The target is an Ig-like domain-containing protein from Micromonosporaceae.

Target sequence: MRTTVKVLAASALATLGLAAAVGTPALASAPAPFCESGASQFYCDASSTGTTTWSITWYSGSVGTFTTAGSTLFAACPASNIGRPVRASYSYFDGSVTQYSGTTQFICRSGPWL

Starting antibody Fv, numbered sequentially along each chain: VH: QVQLQESGPGLVKPSETLSLTCTVSGFSVSDGIWHWVRQAPGKGLEWLGVIFFSRYTLYNTPFTSRLTISVDTSKNQFSLKLSSVTAADTAVYYCARYYRRYFDHWGQGTLVTVSS VL: EIVLTQSPDFQSVTPKEKVTITCRASQSVNNYLHWYQQKPDQSPKLLIKHANELMSGIPSRFSGSGSGTDFTLTINSLEAEDAATYYCQQGNNYPWTFGQGTKLEIK

In silico complex, binder last:
Amino acid sequence: MRTTVKVLAASALATLGLAAAVGTPALASAPAPFCESGASQFYCDASSTGTTTWSITWYSGSVGTFTTAGSTLFAACPASNIGRPVRASYSYFDGSVTQYSGTTQFICRSGPWL
Amino acid sequence: QVQLQESGPGLVKPSETLSLTCTVSGFSVSDGIWHWVRQAPGKGLEWLGVIFFSRYTLYNTPFTSRLTISVDTSKNQFSLKLSSVTAADTAVYYCARYYRRYFDHWGQGTLVTVSS
Amino acid sequence: EIVLTQSPDFQSVTPKEKVTITCRASQSVNNYLHWYQQKPDQSPKLLIKHANELMSGIPSRFSGSGSGTDFTLTINSLEAEDAATYYCQQGNNYPWTFGQGTKLEIK
Repeated sequence: MRTTVKVLAASALATLGLAAAVGTPALASAPAPFCESGASQFYCDASSTGTTTWSITWYSGSVGTFTTAGSTLFAACPASNIGRPVRASYSYFDGSVTQYSGTTQFICRSGPWL
Repeated sequence: QVQLQESGPGLVKPSETLSLTCTVSGFSVSDGIWHWVRQAPGKGLEWLGVIFFSRYTLYNTPFTSRLTISVDTSKNQFSLKLSSVTAADTAVYYCARYYRRYFDHWGQGTLVTVSS
Repeated sequence: EIVLTQSPDFQSVTPKEKVTITCRASQSVNNYLHWYQQKPDQSPKLLIKHANELMSGIPSRFSGSGSGTDFTLTINSLEAEDAATYYCQQGNNYPWTFGQGTKLEIK
């Protein structure tokens, strides 16, 4: 069984705007997304409700940010990322607090969906 | 409260096109992965094809030349067209939502009979 | 294409008995093997996802086990309402396939 990082420590840092820019990385409070790739595209599915904010880290190290109305993101893989890893995480407001997921890594594929 | 409901003619003549629609409520059709599955009378389940996010389709090999799956986002529906039908296409047709490699929601099914 | 072979095809069972249904895949499906129950004139109902994860609202007498190519659905202490046809489904590789079904009847 994988030890899940347990406790969000971010709440105290949110009260200091400048400190929040340098703050401690948030601990995961939601499951990592489920992701699949094929046909030079991918989708990820979050365990979220409502508007979901996605962080996609490309193989280059650059980060794409996306917002979806629901729990699913569908996007193209950049040509430079075909055959290479992509990392995905998300956050969402559950009505009380913002939840932050763990990270899923997958390969961008040009072949058929698996 | 995701719900799926199939609709369409229950009787289709041989050589014509079978056309069915699945109406989705409680979820945007553009955000989902939608499958068609059928079951001939007294037989097992047969996967027909899928449409991802209103864009990408995959069809089971026997149906690649005859099957089209499409989406109408304004009506929150996805549809199946199966051309050149024969009696072998008589079945109950189900629409289903795919989630993380399984089907978590199914329509109630609609019988389509192919007969002269 | 991954072929799923269920055993047995049919079984007549005494209430309260333990029932075991197997599903064998022609190649590995990892843990992407799911079990559905279908009662007459109804759509399939998902019982177990990812080999062994019981769906919410499904009685605890149902359980699943296995990985790779060999999977088992178990019903401990069969109830009359469990008379149905059971299907396994693999979601590992396109095309998605189902087993041929196992029909359970009550003696």

All structures and changes in binding described here come from prediction, not measurement.

Trial 1 makes heavy-chain p.Phe53Pro in CDR-H2, and predicted affinity increases sharply. Phenylalanine lies against target Tyr43, Thr72 and Phe74, whereas proline meets only Phe74. Packing is also lost between heavy-chain Arg101 and target Glu36, and between light-chain Trp96 and target Leu114. These losses do not explain the gain, though proline may favor a suitable loop shape. The variant becomes the incumbent, the design to edit and compare against.

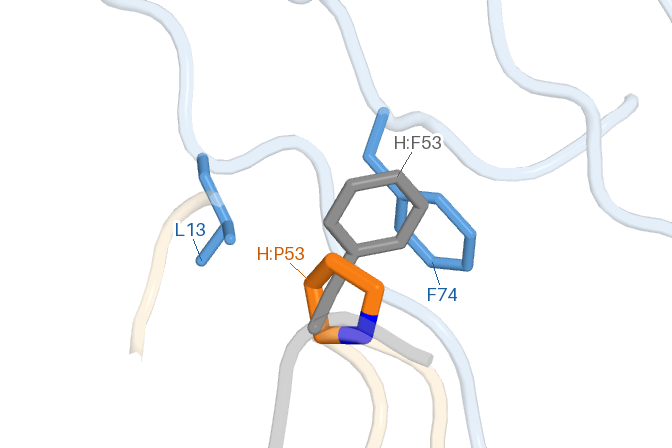
Heavy-chain p.Phe53Pro near target Leu13 and Phe74, with the old binder laid onto the new pose, the old side chain gray, the new one orange and target residues blue. Throughout, dashed lines are the polar contacts of just the one model drawn; the text follows the consensus of the predictions, so the two can differ.

Trial 2 tests heavy-chain p.Arg101Trp in CDR-H3, and predicted affinity decreases steeply. Arginine rests against target Phe34 and Leu114 and forms a salt bridge with Glu36. Tryptophan cannot pair charges in this way, a plausible cause, but the variant has no reliably modelled pose.

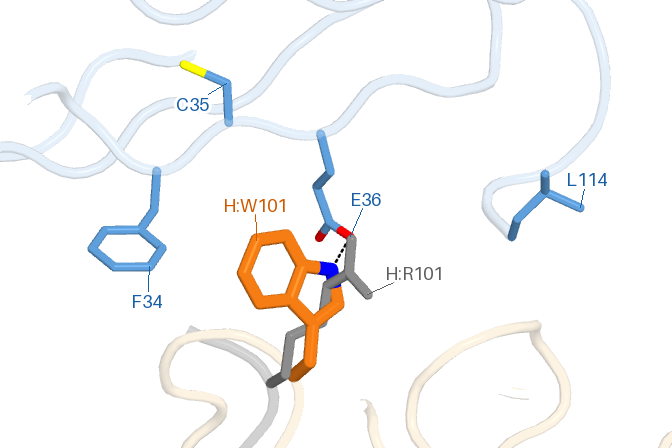
Heavy-chain p.Arg101Trp with target Phe34, Cys35, Glu36 and Leu114.

With heavy-chain p.Phe52Asp in CDR-H2, trial 3 gives a large decrease in predicted affinity. Phenylalanine packs against target Phe74 and Trp113, an aromatic surface that probably suits a small, charged side chain poorly. Where the aspartate would sit is uncertain.

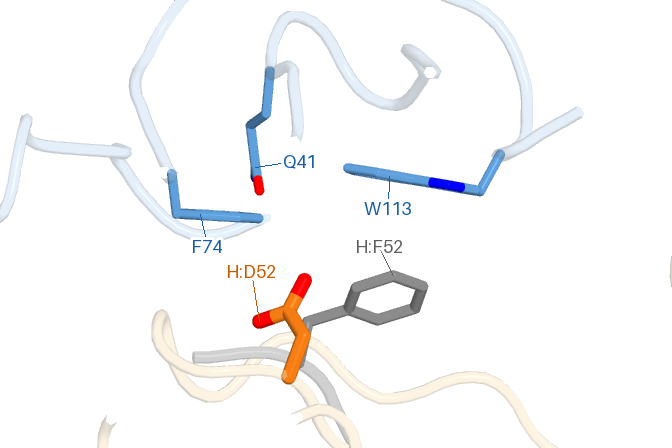
Heavy-chain p.Phe52Asp, laid onto the earlier design's pose, with target Gln41, Phe74 and Trp113.

Trial 4 pairs light-chain p.Asn93Thr and p.Trp96Phe in CDR-L3, and predicted affinity increases. Asparagine hydrogen-bonds to the backbone of target Leu114, which threonine only grazes. Neither ring at position 96 makes a consistent target contact in this comparison. The contacts leave the gain unexplained, and neither edit can be credited alone. Both join the incumbent.

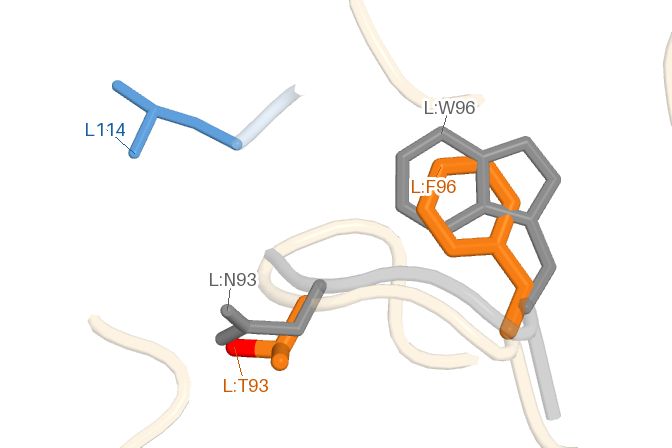
Light-chain p.Asn93Thr and p.Trp96Phe with target Leu114.

In trial 5, heavy-chain p.Phe52Tyr increases predicted affinity and is carried forward. Phenylalanine contacts target Phe74 and Trp113, while tyrosine keeps only Trp113. Taken with the aspartate result, this suggests that an aromatic ring suits the site, although no contact accounts for the benefit of the hydroxyl.

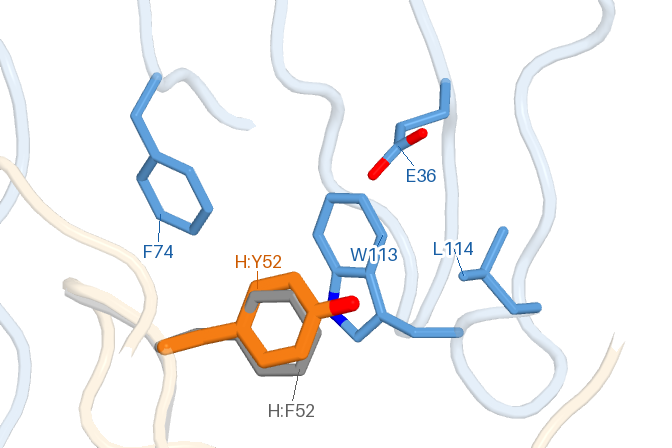
Heavy-chain p.Phe52Tyr with target Glu36, Phe74, Trp113 and Leu114.

Trial 6 combines heavy-chain p.Pro53Tyr and p.Arg100Gly; predicted affinity decreases greatly. Tyrosine retains proline's contact with target Phe74 and adds Lys6. In CDR-H3, arginine packs against target Phe34 and Asp45, forms a salt bridge with Asp45, and hydrogen-bonds to that residue's backbone and to Ser47. Glycine merely brushes target Phe34, Tyr43 and Asp45. Losing the arginine network is a likely cost, but removing proline may also contribute.

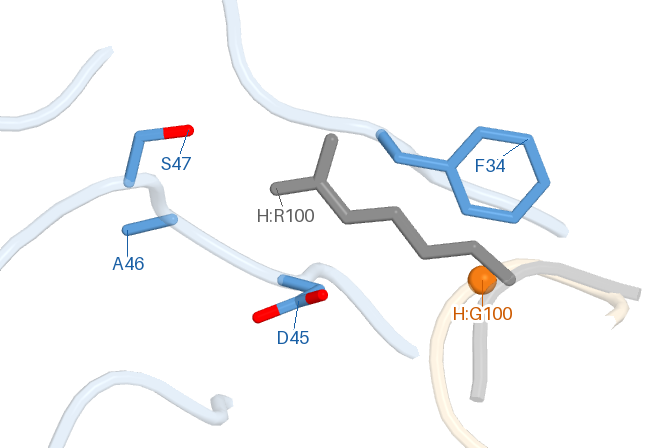
Heavy-chain p.Arg100Gly with target Phe34, Asp45, Ala46 and Ser47.

Heavy-chain p.Arg101Glu, in trial 7, decreases predicted affinity sharply. The edit puts a negative charge where arginine pairs with target Glu36. Repulsion is a reasonable inference, though the variant cannot be placed on the target with confidence.

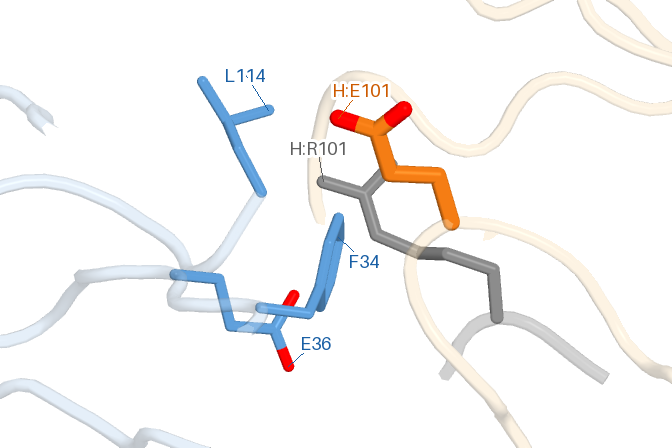
Heavy-chain p.Arg101Glu with target Phe34, Glu36 and Leu114.

Trial 8 makes heavy-chain p.Arg101Asn, and predicted affinity decreases. Asparagine still meets target Phe34, but gives up Leu114 and replaces the Glu36 salt bridge with a hydrogen bond. Light-chain Tyr32 loses its packing against target Phe34, while heavy-chain Arg100 gains hydrogen bonds to target Tyr43 and Ala46. The surviving polar link to Glu36 may explain why the penalty is milder than with tryptophan or glutamate.

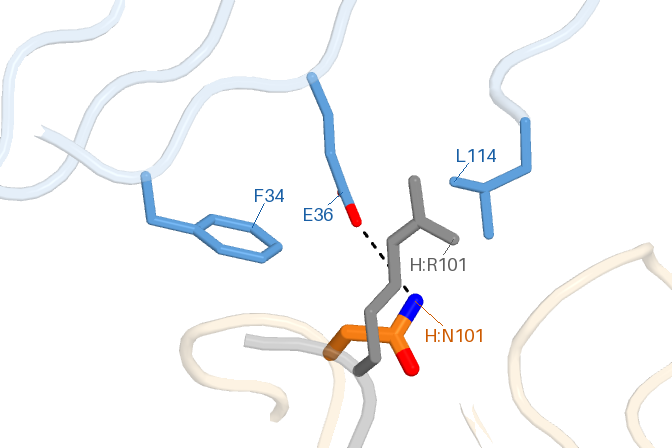
Heavy-chain p.Arg101Asn with target Phe34, Glu36 and Leu114.

Trial 9 joins heavy-chain p.Tyr99Pro and p.Arg100Lys in CDR-H3, with a large decrease in predicted affinity. Tyrosine's packing and hydrogen bond with target Asp45 give way to a bond from proline's backbone to target Tyr43. Lysine preserves arginine's packing and salt bridge, but not its hydrogen bonds to the Asp45 backbone and Ser47. The backbone of heavy-chain Asp31 gains a bond to target Thr72. Charge alone may be insufficient at position 100, or proline may distort the loop.

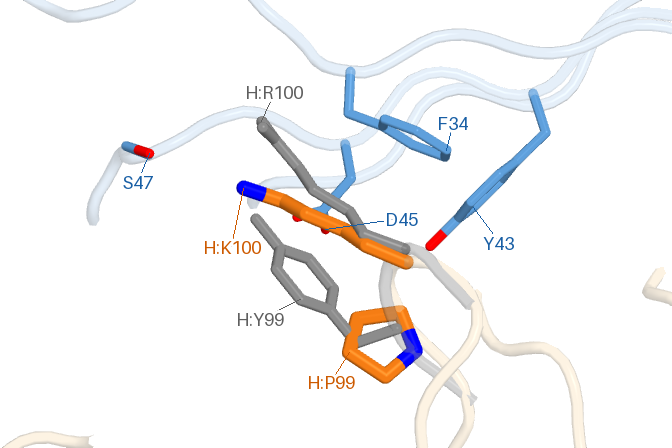
Heavy-chain p.Tyr99Pro and p.Arg100Lys with target Phe34, Tyr43, Asp45 and Ser47, the old binder laid onto the new pose.

In trial 10, heavy-chain p.Asp31Thr in CDR-H1 and light-chain p.Tyr32Val in CDR-L1 leave predicted affinity about the same. Aspartate and threonine both just skim target Thr72. Valine lacks tyrosine's contact with target Phe34, and heavy-chain Arg101 no longer packs against target Leu114. These contacts appear dispensable, unless the edits offset each other. Neither edit is kept.

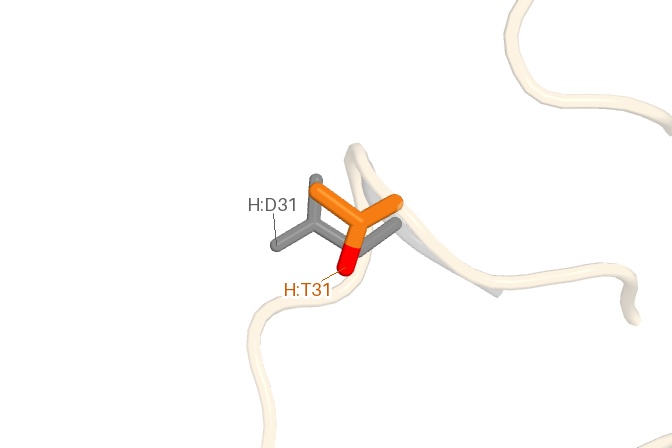
Heavy-chain p.Asp31Thr, with no target residue near enough to draw.

Trial 11 tests heavy-chain p.Ser54Lys in CDR-H2 with light-chain p.Thr93Ser, and predicted affinity holds roughly steady. Heavy-chain Ser54 hydrogen-bonds to target Gln41 and lies against Phe74, whereas lysine has only a glancing contact with Gln41. At light-chain position 93, either residue scarcely reaches target Leu114. The incumbent stands.

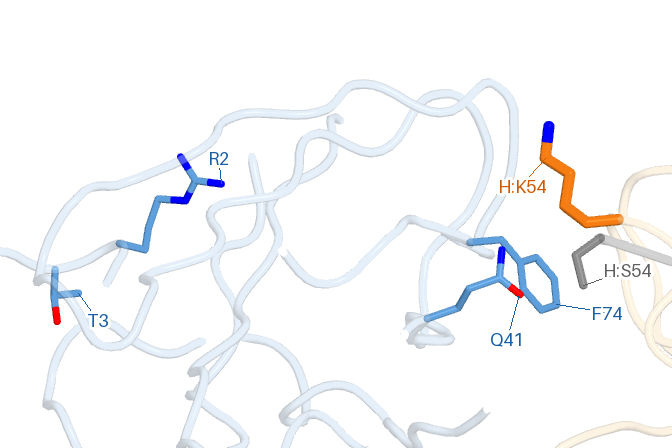
Heavy-chain p.Ser54Lys with target Arg2, Thr3, Gln41 and Phe74.

Trial 12 isolates heavy-chain p.Ser54Lys, and predicted affinity is again essentially unchanged. The same hydrogen bond to target Gln41 and packing against Phe74 disappear, suggesting that they add little on balance. The incumbent keeps serine.

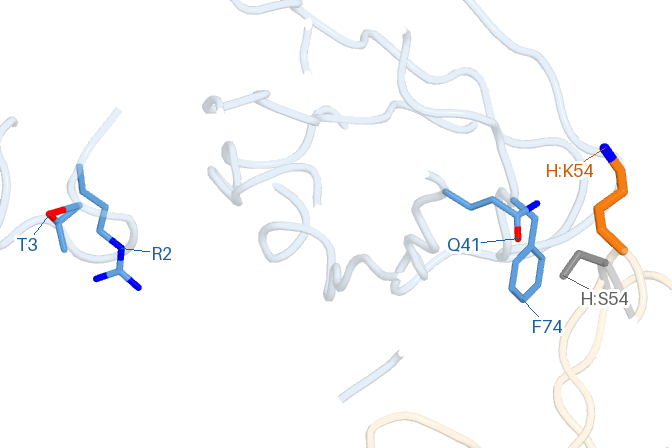
Heavy-chain p.Ser54Lys beside target Arg2, Thr3, Gln41 and Phe74.

Heavy-chain p.Arg101Val and light-chain p.Tyr94Ile come together in trial 13, where predicted affinity decreases steeply. Valine cannot reproduce the salt bridge to target Glu36. In CDR-L3, tyrosine lies against target Trp113 and Leu114 and shares a backbone-to-backbone hydrogen bond with Leu114. Without a dependable pose for the double variant, the new contacts are unknown, and the loss cannot be divided between the edits.

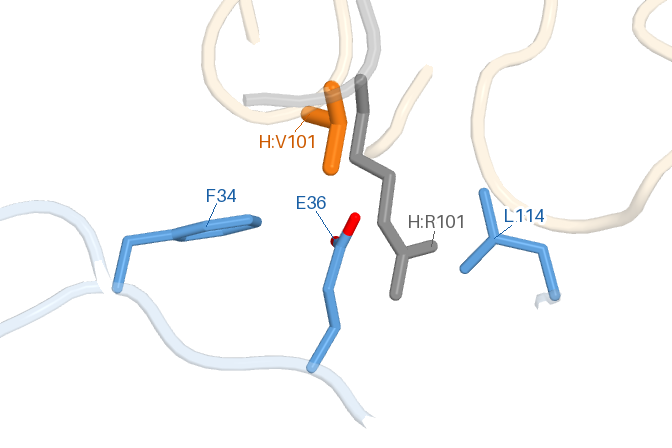
Heavy-chain p.Arg101Val, laid onto the earlier design's pose, with target Phe34, Glu36 and Leu114.

Trial 14 makes heavy-chain p.Arg101Thr, which greatly decreases predicted affinity. Threonine packs against target Arg2 and Phe34 but loses Leu114 and the Glu36 salt bridge. Target Arg2 also gains contacts with heavy-chain Tyr98 and light-chain Tyr32 and Asn92. These apparently cannot replace what arginine provides.

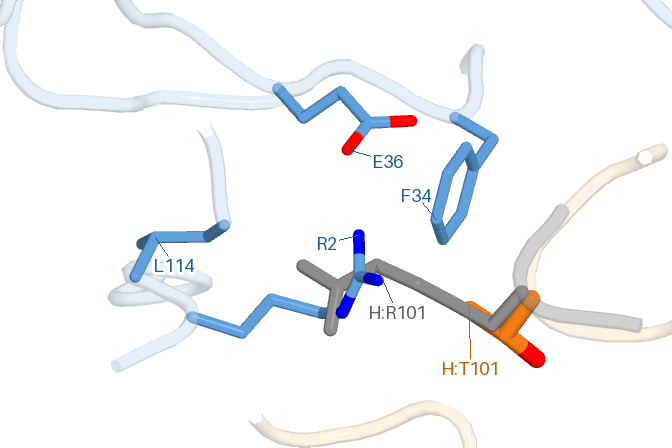
Heavy-chain p.Arg101Thr with target Arg2, Phe34, Glu36 and Leu114.

Trial 15 combines heavy-chain p.Leu58Asp in CDR-H2 with heavy-chain p.Tyr99Ala, and predicted affinity increases. Leucine grazes target Trp113, while aspartate has no lasting target contact. Alanine gives up tyrosine's packing and hydrogen bond with target Asp45 and only brushes Tyr43. The contacts do not explain the gain, which belongs to the pair. Both edits are kept.

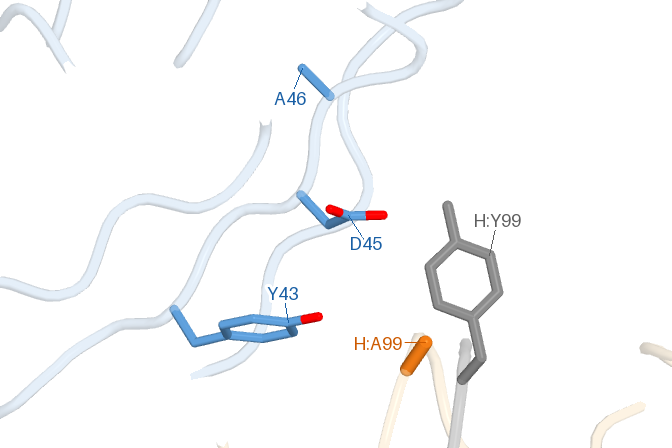
Heavy-chain p.Tyr99Ala with target Tyr43, Asp45 and Ala46.

This variant ranks best in the series, with predicted affinity far above that of the start and a confidently modelled interface. It carries heavy-chain p.Phe52Tyr, p.Phe53Pro, p.Leu58Asp and p.Tyr99Ala, and light-chain p.Asn93Thr and p.Trp96Phe.

Its sequence: VH: QVQLQESGPGLVKPSETLSLTCTVSGFSVSDGIWHWVRQAPGKGLEWLGVIYPSRYTDYNTPFTSRLTISVDTSKNQFSLKLSSVTAADTAVYYCARYARRYFDHWGQGTLVTVSS VL: EIVLTQSPDFQSVTPKEKVTITCRASQSVNNYLHWYQQKPDQSPKLLIKHANELMSGIPSRFSGSGSGTDFTLTINSLEAEDAATYYCQQGNTYPFTFGQGTKLEIK

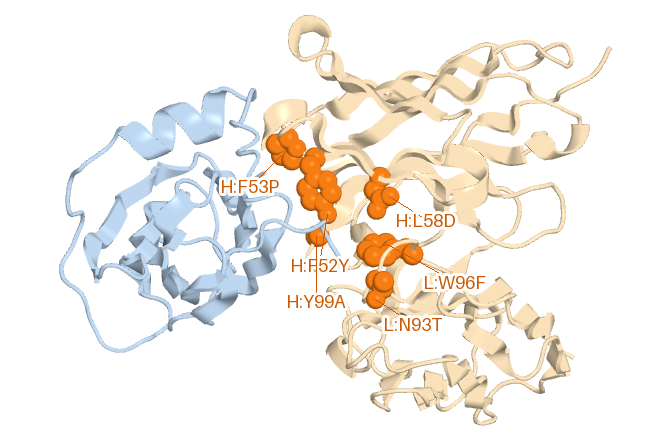
The whole final complex, with the target pale blue, the binder pale orange and side chains that differ from the start as orange spheres.

Against this target, the predictions favor arginines at heavy-chain positions 100 and 101, paired with target Asp45 and Glu36 respectively and packed against Phe34. The case is strongest at 101, where every replacement tried lowers predicted affinity; position 100 changes only alongside other edits. They also favor an aromatic ring, preferably tyrosine, at heavy-chain 52 against target Trp113, and proline at heavy-chain 53 against target Phe74.

In the model, heavy-chain Ile33 and Tyr98 cover target Tyr43, while heavy-chain Tyr56 and light-chain Tyr94 meet target Trp113, though none is tested alone. Heavy-chain positions 31 and 54 and light-chain position 32 appear tolerant of the edits tried. The predictions argue against replacing either arginine, putting aspartate at heavy-chain 52, or assuming that more contacts make a better binder.